Researcher: The target is an RNA-binding protein from Thermanaerovibrio, or possibly one domain of it. The site spans strands, a helix and several loops, mixing leucines with acidic residues.

The target sequence is MGGLGEDVFVPGRLVWVKRGACAGRWCVVLGRDLDGRVLVADGDCRSVLRPKRKNPKHLQPSSVVIEEVARLVSGGGSLNDGRIVSLISTRVGTLGV

The starting antibody Fv is VH: QVQLQQPGADLVRPGVSVKLSCKASGYHFIVGFMNWVKQRPGQGLEWIGMILPASGQNRLSQKFKDKATLTVDKSSSTAYMQLSSPTSEDSAVYYCARMSLRSFYLDYWGQGTLVTVSA VL: DIVLTQSPASLTVSLGQRATISCRASKSLYYRRNNYLEWYQQKPGQPPKLLIYRASNLESGIPARFSGSGSRTDFTLTINPVEADDVATYYCQQFYTTLLTFGGGTKLEIK

Computed backbone of the complex, before any changes:
């Protein structure tokens, strides 16, 4: 798993889904699996309890990392779908619109 | 607070498969690797393997490919390791340890289960 | 598999002195400005505890007298000054590949 720590698809990264399941939606990255697939959820199309494994080429990363997600993945606490929906909505609103 | 709960001991008959448990609390269980580590008395640490509960994806060290099976129960946040056909060589302490999907090191450890296989 | 060779197997030092423990990897652990090697401390009857991650980063709550150094294949854990609480076995560990391995351990004793 060398090199995973220098990846743009870090936990908390806000991403646009270009193709496949959940295409046309903003999702948050929860991490990468052993095959390098990116685990994503938005709390709606995909629950944080059942994230989708996406090919990274089907994702467009943004400059935003949602810090609450990053902390929960690396530390303690839990994520829920309602909170994720709210966090994504808030941060999408800040992406230059 | 992250906690990994393991039973303190398990007495096992040779040849009778045993399933060790590791109940996680205090974090989002499905998005962290659960690792298993063997330590025989007075010996070093041996990595057995790891499992990602989110997908069931796992890896086993070559030494344990035919000995250990890793599973999870997502609803109870519990990881399991089954030892097949136990022998005296399997008598050891078995630890579970968490690896977050951000940090990729073993930051939280269970207290270990002492498995004794009576000859 | 990546083999980690620790030396010495055991080490005896006086209180207040420096202890140095070596770990050599059979392949480089370096990728994109990081070395994927960890150091753990294990006291008798306890699970291992993380001390150092990615070769040189001190884990939260670990005293500053512990430090890690090295790169690629040669790594060092330094304890300076050694205190009585440091009696333990120390392990290096790599996760450069998805097949995690540990070093053989170094037992630290106080004379």
């Amino acid at each position: 798993m060398g090199g995973l720590g220098e990846d743009v698809f870090v936990p908390g990264r806000l991403v646009w889904v270009k193709r496949g399941a959940c295409a046309g939606r903003w999702c948050v990255v929860l991490g990468r699996d052993l095959d390098g697939r990116v685990l994503v959820a938005d709390g709606d199309c995909r629950s944080v309890l059942r994230p989708k494994r996406k090919n990274p080429k089907h994702l467009q990363p943004s400059s935003v990392v949602i810090e609450e997600v990053a902390r929960l993945v690396s530390g303690g606490g839990s994520l829920n779908d309602g909170r994720i929906v709210s966090l994504i909505s808030t941060r999408v609103g800040t992406l230059g619109v | 607070q992250v906690q990994l709960q393991q039973p303190g001991a398990d007495l096992v008959r040779p040849g009778v498969s045993v399933k060790l448990s590791c109940k996680a609390s205090g974090y989002h269980f499905i998005v962290g690797f659960m690792n298993w580590v063997k330590q025989r008395p007075g010996q070093g640490l041996e990595w057995i393997g790891m499992i990602l509960p989110a997908s069931g994806q796992n890896r086993l060290s070559q030494k344990f490919k035919d000995k250990a099976t890793l599973t999870v129960d997502k609803s109870s946040s519990t990881a399991y390791m089954q030892l097949s056909s136990p022998t005296s060589e399997d008598s050891a302490v078995y630890y579970c340890a968490r690896m977050s999907l951000r940090s990729f090191y073993l930051d939280y450890w269970g207290q270990g289960t002492l498995v004794t296989v009576s000859a | 598999d990546i083999v980690l060779t620790q030396s010495p197997a055991s080490l005896t030092v006086s209180l207040g002195q420096r202890a140095t423990i070596s770990c050599r990897a059979s392949k480089s652990l370096y990728y994109r400005r990081n070395n994927y090697l960890e150091w753990y401390q294990q006291k008798p009857g306890q699970p291992p505890k993380l001390l150092i991650y990615r070769a040189s980063n001190l884990e939260s709550g670990i005293p500053a007298r512990f430090s890690g150094s090295g790169s690629r294949t040669d790594f060092t854990l330094t304890i300076n000054p050694v205190e009585a609480d440091d009696v333990a076995t120390y392990y290096c560990q790599q996760f450069y590949t998805t097949l995690l391995t540990f070093g053989g351990g170094t037992k630290l004793e106080i004379k």

Modeller: Every structure and binding outcome here comes from computation rather than experiment. Numbering is sequential along each chain. Binder residues are marked VH or VL, and the rest are the target's.

Researcher: What does methionine in place of VL Arg32 do to the interaction?

Modeller: It loosens the predicted interaction. Both side chains rest against Glu6, but methionine is neutral, so it probably forfeits an attraction to that acid.

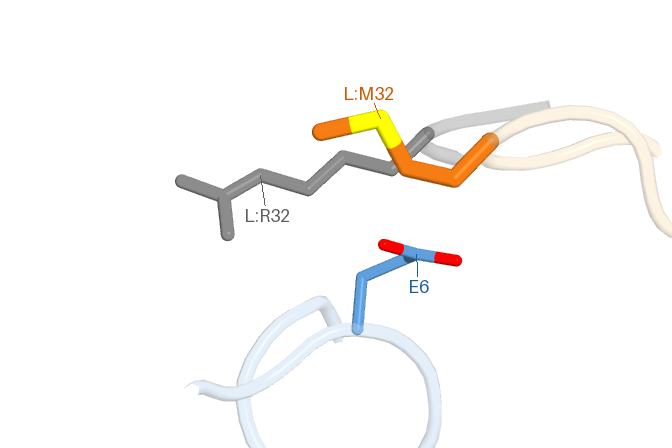
Methionine in place of VL Arg32 near Glu6, with the old side chain gray, the new one orange and the target blue. Throughout, dashed lines are the polar contacts of just the one model drawn; the text counts only contacts that most of the models share.

Researcher: Would glutamate in place of VH Arg102, with methionine in place of VL Tyr96, help or hurt?

Modeller: Neither, in the prediction. Glutamate keeps Pro11 but leaves Ala70 and Ser74, and the VL backbone loses hydrogen bonds to Met1 and Gly2. New contacts between VH His28 and Val73 may compensate.

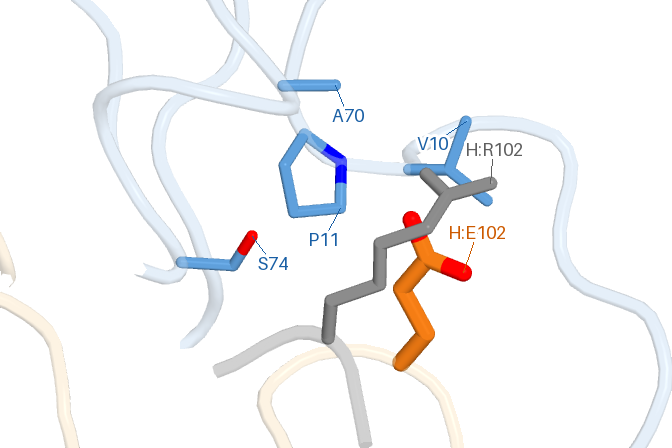
Glutamate in place of VH Arg102, with Pro11, Ala70 and Ser74.

Researcher: With aspartate in place of VH Gly26, is the binder less sticky?

Modeller: No, it is modelled as about equally sticky. A backbone hydrogen bond to Gly77 disappears, which suggests it is dispensable.

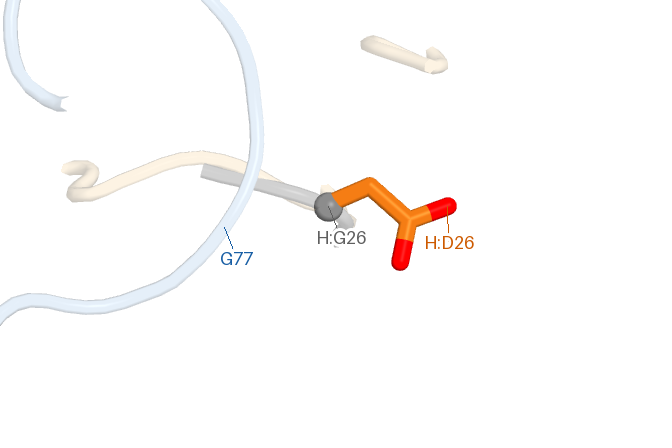
Aspartate in place of VH Gly26, with Gly77.

Researcher: Does glutamine in place of VH Ser55, with lysine in place of VH Gln57, weaken binding?

Modeller: Yes, predicted binding falls sharply. In the parent, VH Ser55 grazes Arg53, while VH Gln57 hydrogen-bonds to Asp35 and the Leu34 backbone. The variant cannot be placed reliably, so its contacts offer no explanation.

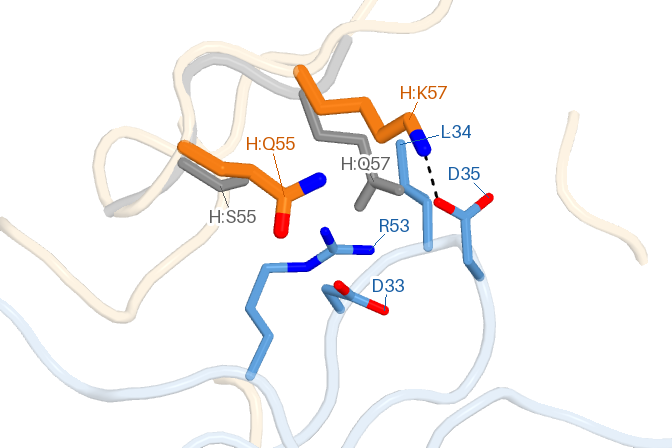
Glutamine and lysine in place of VH Ser55 and VH Gln57, with Asp33, Leu34, Asp35 and Arg53.

Researcher: A variant with phenylalanine in place of VH Leu101 binds about as well as the parent. True or false?

Modeller: True, as modelled. The ring keeps Gly31 and adds Leu30 and Leu39, but three hydrogen bonds vanish elsewhere, perhaps cancelling the gain.

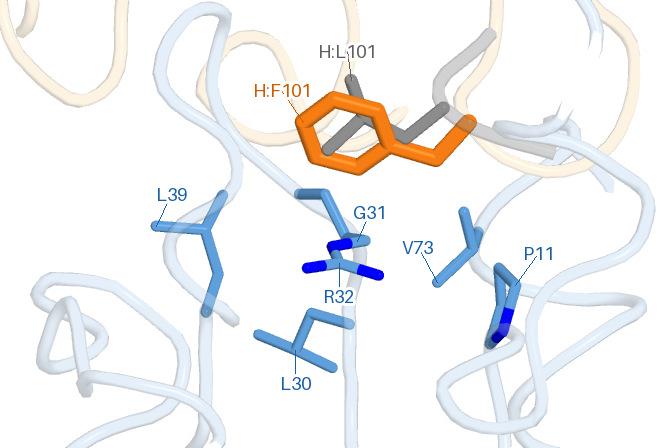
Phenylalanine in place of VH Leu101, with Leu30, Gly31 and Leu39.

Researcher: Does leucine in place of VH Phe104 leave affinity intact?

Modeller: Predicted affinity actually increases, and this variant becomes the parent. Both residues sit against Leu4, where the smaller leucine may fit more comfortably. VH Arg59 gains a hydrogen bond to the Leu34 backbone, while bonds to Gly75 and Gly77 go.

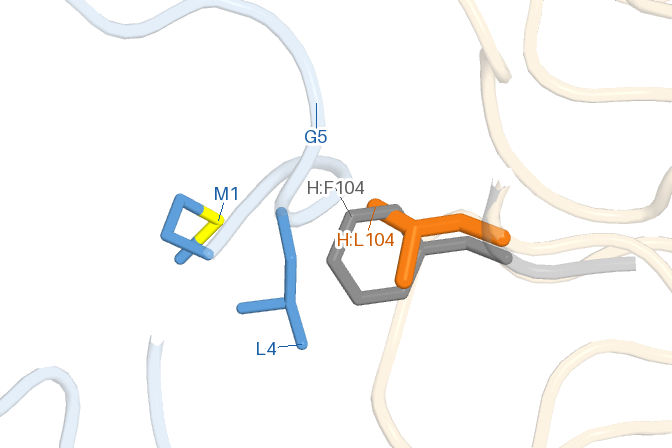
Leucine in place of VH Phe104, with Met1, Leu4 and Gly5.

Researcher: What happens with tryptophan in place of VH Ile30 and isoleucine in place of VH Leu104?

Modeller: The modelled interaction loosens greatly. Tryptophan keeps Leu49 and bonds to the Val48 backbone but leaves Pro51, while VH His28 loses Val48 and VH Val31 loses Leu30. The bulky ring may displace its neighbours, though the new isoleucine, still against Leu4, could share the blame.

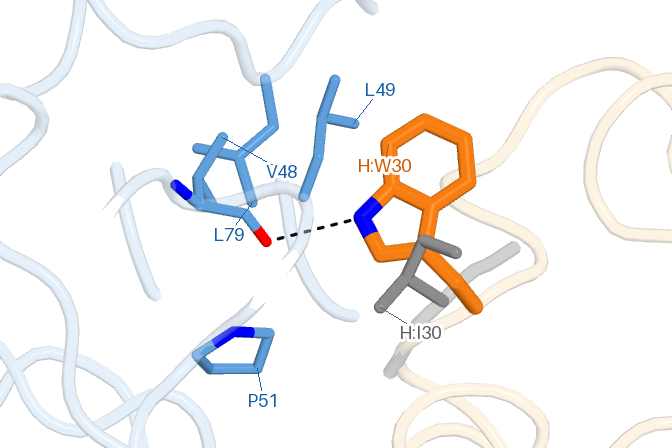
Tryptophan in place of VH Ile30, with Val48, Leu49 and Pro51.

Researcher: Would phenylalanine in place of VH Leu101, with asparagine in place of VH Arg102, help or hurt?

Modeller: Hurt, by prediction. Phenylalanine adds hydrophobic contacts, but asparagine trades this parent's salt bridge with Glu67 for a hydrogen bond to the Ala70 backbone. Since phenylalanine alone makes little difference to the starting design, the lost bridge is the likelier cause.

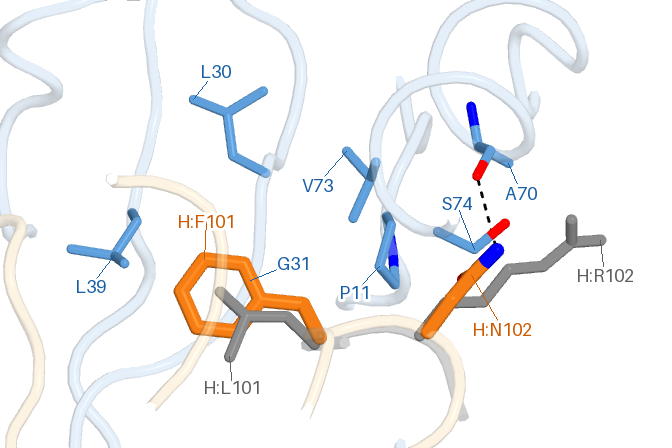
Phenylalanine and asparagine in place of VH Leu101 and VH Arg102, with Leu30, Leu39, Ala70 and Val73.

Researcher: With tyrosine in place of VH Arg59 and lysine in place of VL Arg32, is the binder less sticky?

Modeller: Yes, far less in the prediction. Tyrosine still touches Leu34 but loses the hydrogen bond to its backbone and the Asp35 salt bridge. Lysine only brushes Glu6, whose backbone arginine hydrogen-bonds to. Either swap could be responsible.

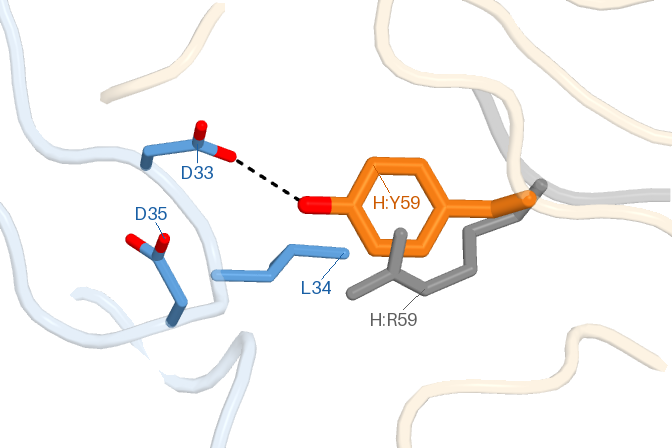
Tyrosine in place of VH Arg59, with Leu34 and Asp35.

Researcher: Aspartate in place of VL Tyr36, with leucine in place of VL Phe95, roughly matches the parent. True or false?

Modeller: True for computed binding. Packing against Gly3 and Leu4 gives way to hydrogen bonds with the Gly2 and Met1 backbones, apparently an even trade.

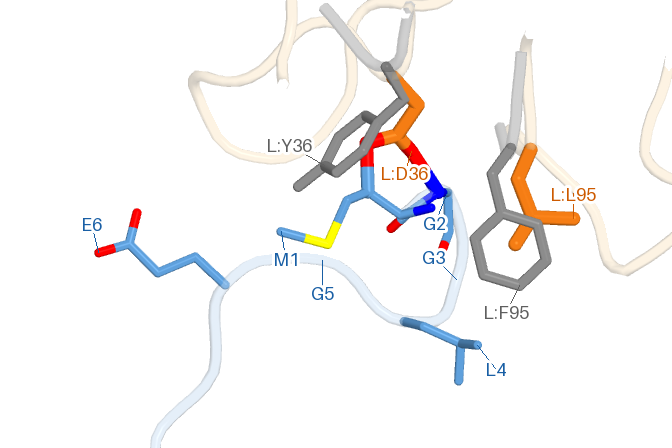
Aspartate and leucine in place of VL Tyr36 and VL Phe95, with Met1 through Glu6.

Researcher: Does isoleucine in place of VH His28 leave affinity intact?

Modeller: Yes, predicted affinity holds. Isoleucine gives up Val48, including a hydrogen bond, but keeps Leu79 and reaches Leu72, so hydrophobic contact may serve instead.

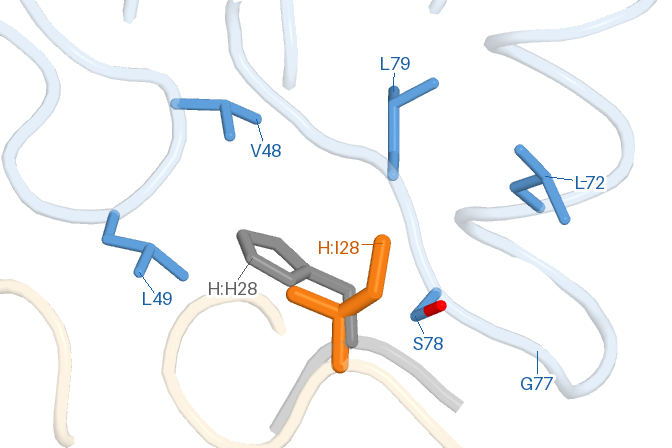
Isoleucine in place of VH His28, with Val48, Leu72 and Leu79.

Researcher: What do threonine in place of VH Gln57 and lysine in place of VL Tyr31 do?

Modeller: They tighten the predicted interaction, and both enter the parent. Threonine hydrogen-bonds to Asp33 instead of Leu34 and Asp35, and VH Ser55 joins it. Lysine lets go of Gly2, and VH Arg59 loses its salt bridge. Two hydroxyls may suit the Asp33 carboxylate, but neither swap is tested alone.

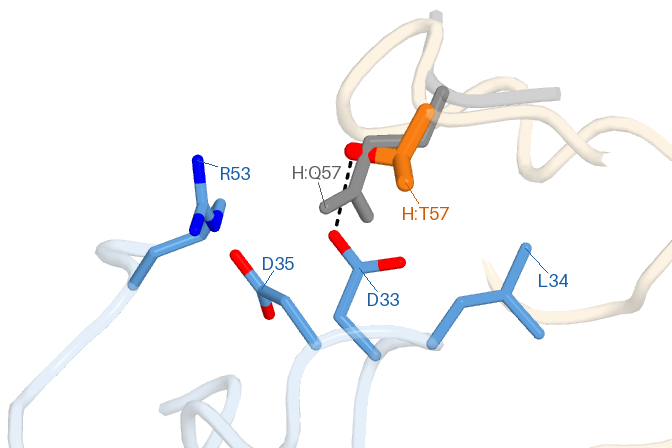
Threonine in place of VH Gln57, with Asp33, Leu34 and Asp35.

Researcher: Would glutamine in place of VL Thr97 help or hurt?

Modeller: Predicted binding hardly moves, which fits a position where neither residue keeps a lasting contact with the target.

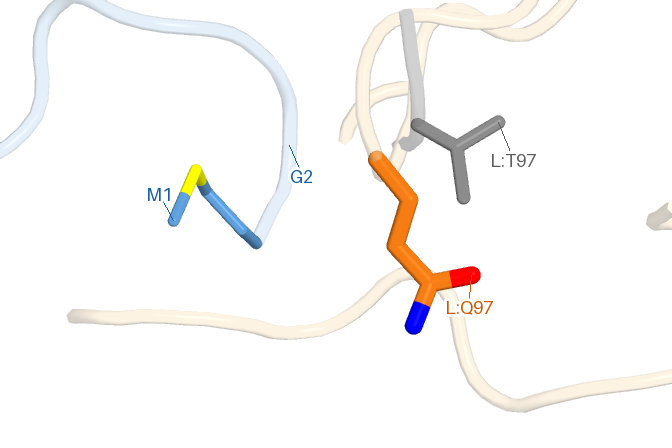
Glutamine in place of VL Thr97, with Met1 and Gly2.

Researcher: Is the binder less sticky with arginine in place of VH Leu52?

Modeller: Yes, it is predicted to be much less sticky. Leucine lies against Asp33, so a positive charge might look attractive, yet no dependable binding arrangement emerges. Arginine may be too long or too polar for this spot.

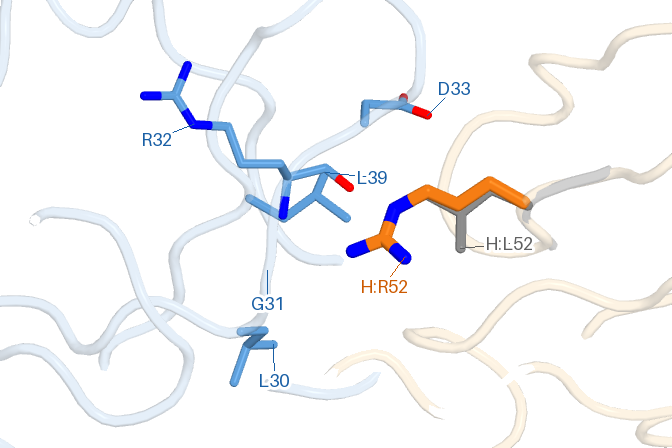
Arginine in place of VH Leu52, with Arg32, Asp33 and Leu39.

Researcher: Does glycine in place of VH Ser55, with asparagine in place of VH Arg102, weaken binding?

Modeller: Yes, as modelled. Glycine has no hydroxyl for Asp33, and asparagine leaves Glu67 and Ala70 for Pro11. Losing either acidic partner could explain the drop.

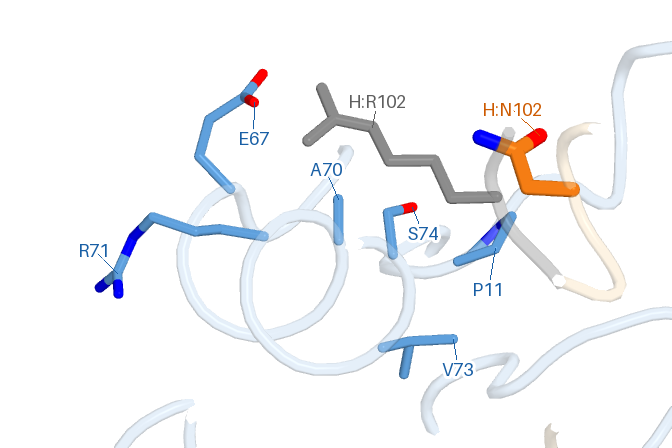
Asparagine in place of VH Arg102, with Pro11, Glu67 and Ala70.

Researcher: Leucine in place of VH Val31, with tryptophan in place of VL Tyr36, roughly matches the parent. True or false?

Modeller: False; predicted binding improves, and both swaps are kept. Leucine holds Leu30 and extends to Val73 and Leu79, plausibly filling a hydrophobic patch. Tryptophan keeps Gly2 but loses tyrosine's hydrogen bond to Glu6. Their contributions cannot be separated.

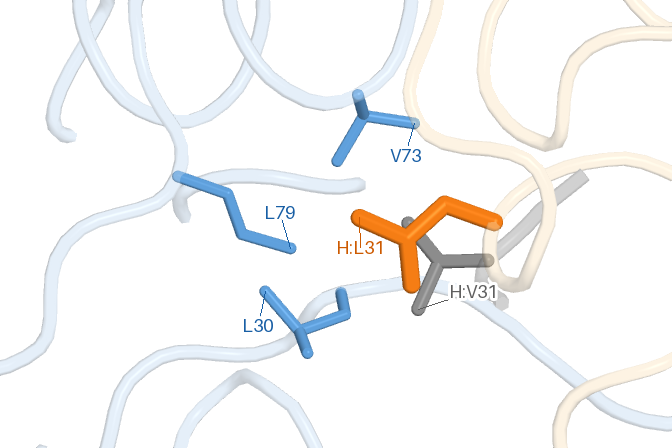
Leucine in place of VH Val31, with Leu30, Val73 and Leu79.

Researcher: Do leucine in place of VH Gly26 and tyrosine in place of VH Arg102 leave affinity intact?

Modeller: No, computed affinity drops. Glycine only skims Gly75, and leucine finds no stable partner. Tyrosine touches Pro11, Ala70 and Ser74 but cannot form the Glu67 salt bridge, probably the main cost.

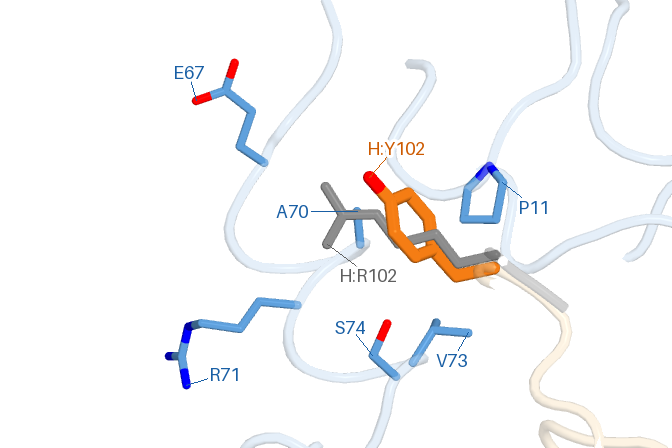
Tyrosine in place of VH Arg102, with Pro11, Glu67, Ala70 and Ser74.

Researcher: Which design is best overall?

Modeller: The one carrying VH Leu31, VH Thr57, VH Leu104, VL Lys31 and VL Trp36. It is predicted to bind far better than the start, with a confidently modelled interface.

Its sequence is VH: QVQLQQPGADLVRPGVSVKLSCKASGYHFILGFMNWVKQRPGQGLEWIGMILPASGTNRLSQKFKDKATLTVDKSSSTAYMQLSSPTSEDSAVYYCARMSLRSLYLDYWGQGTLVTVSA VL: DIVLTQSPASLTVSLGQRATISCRASKSLYKRRNNWLEWYQQKPGQPPKLLIYRASNLESGIPARFSGSGSRTDFTLTINPVEADDVATYYCQQFYTTLLTFGGGTKLEIK

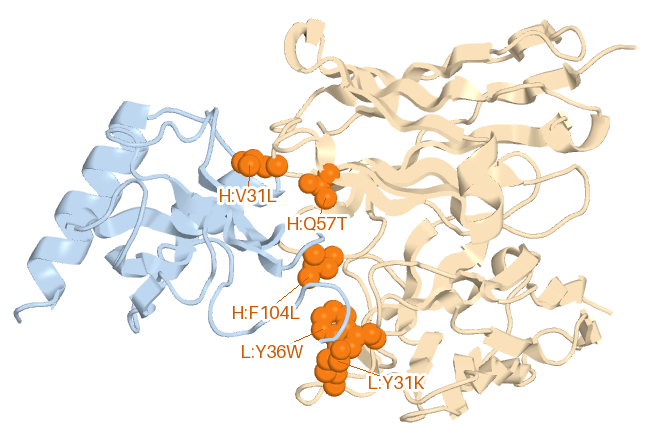
The final complex, with the target pale blue, the binder pale orange and the changed side chains as orange spheres.

Researcher: What does this target want from a binder?

Modeller: The predictions favor medium-sized aliphatic side chains on its hydrophobic patches: VH Leu104 on Leu4, VH Ile30 on Leu49, and VH Leu31 among Leu30, Val73 and Leu79. For its acids, they favor the hydroxyls of VH Ser55 and VH Thr57 at Asp33, VL Arg32 at Glu6, and VH Arg102 at Glu67, although the last seems replaceable in the starting design, which lacks that bridge. VH Arg59 holds Leu34. Apart from VH Leu104 and VL Arg32, these preferences rest on paired swaps.

The predictions argue against arginine in place of VH Leu52 and methionine in place of VL Arg32, and more tentatively against tryptophan at VH position 30 or long side chains at VH positions 55 and 57. They show little reward for chasing backbone bonds to Gly75 and Gly77.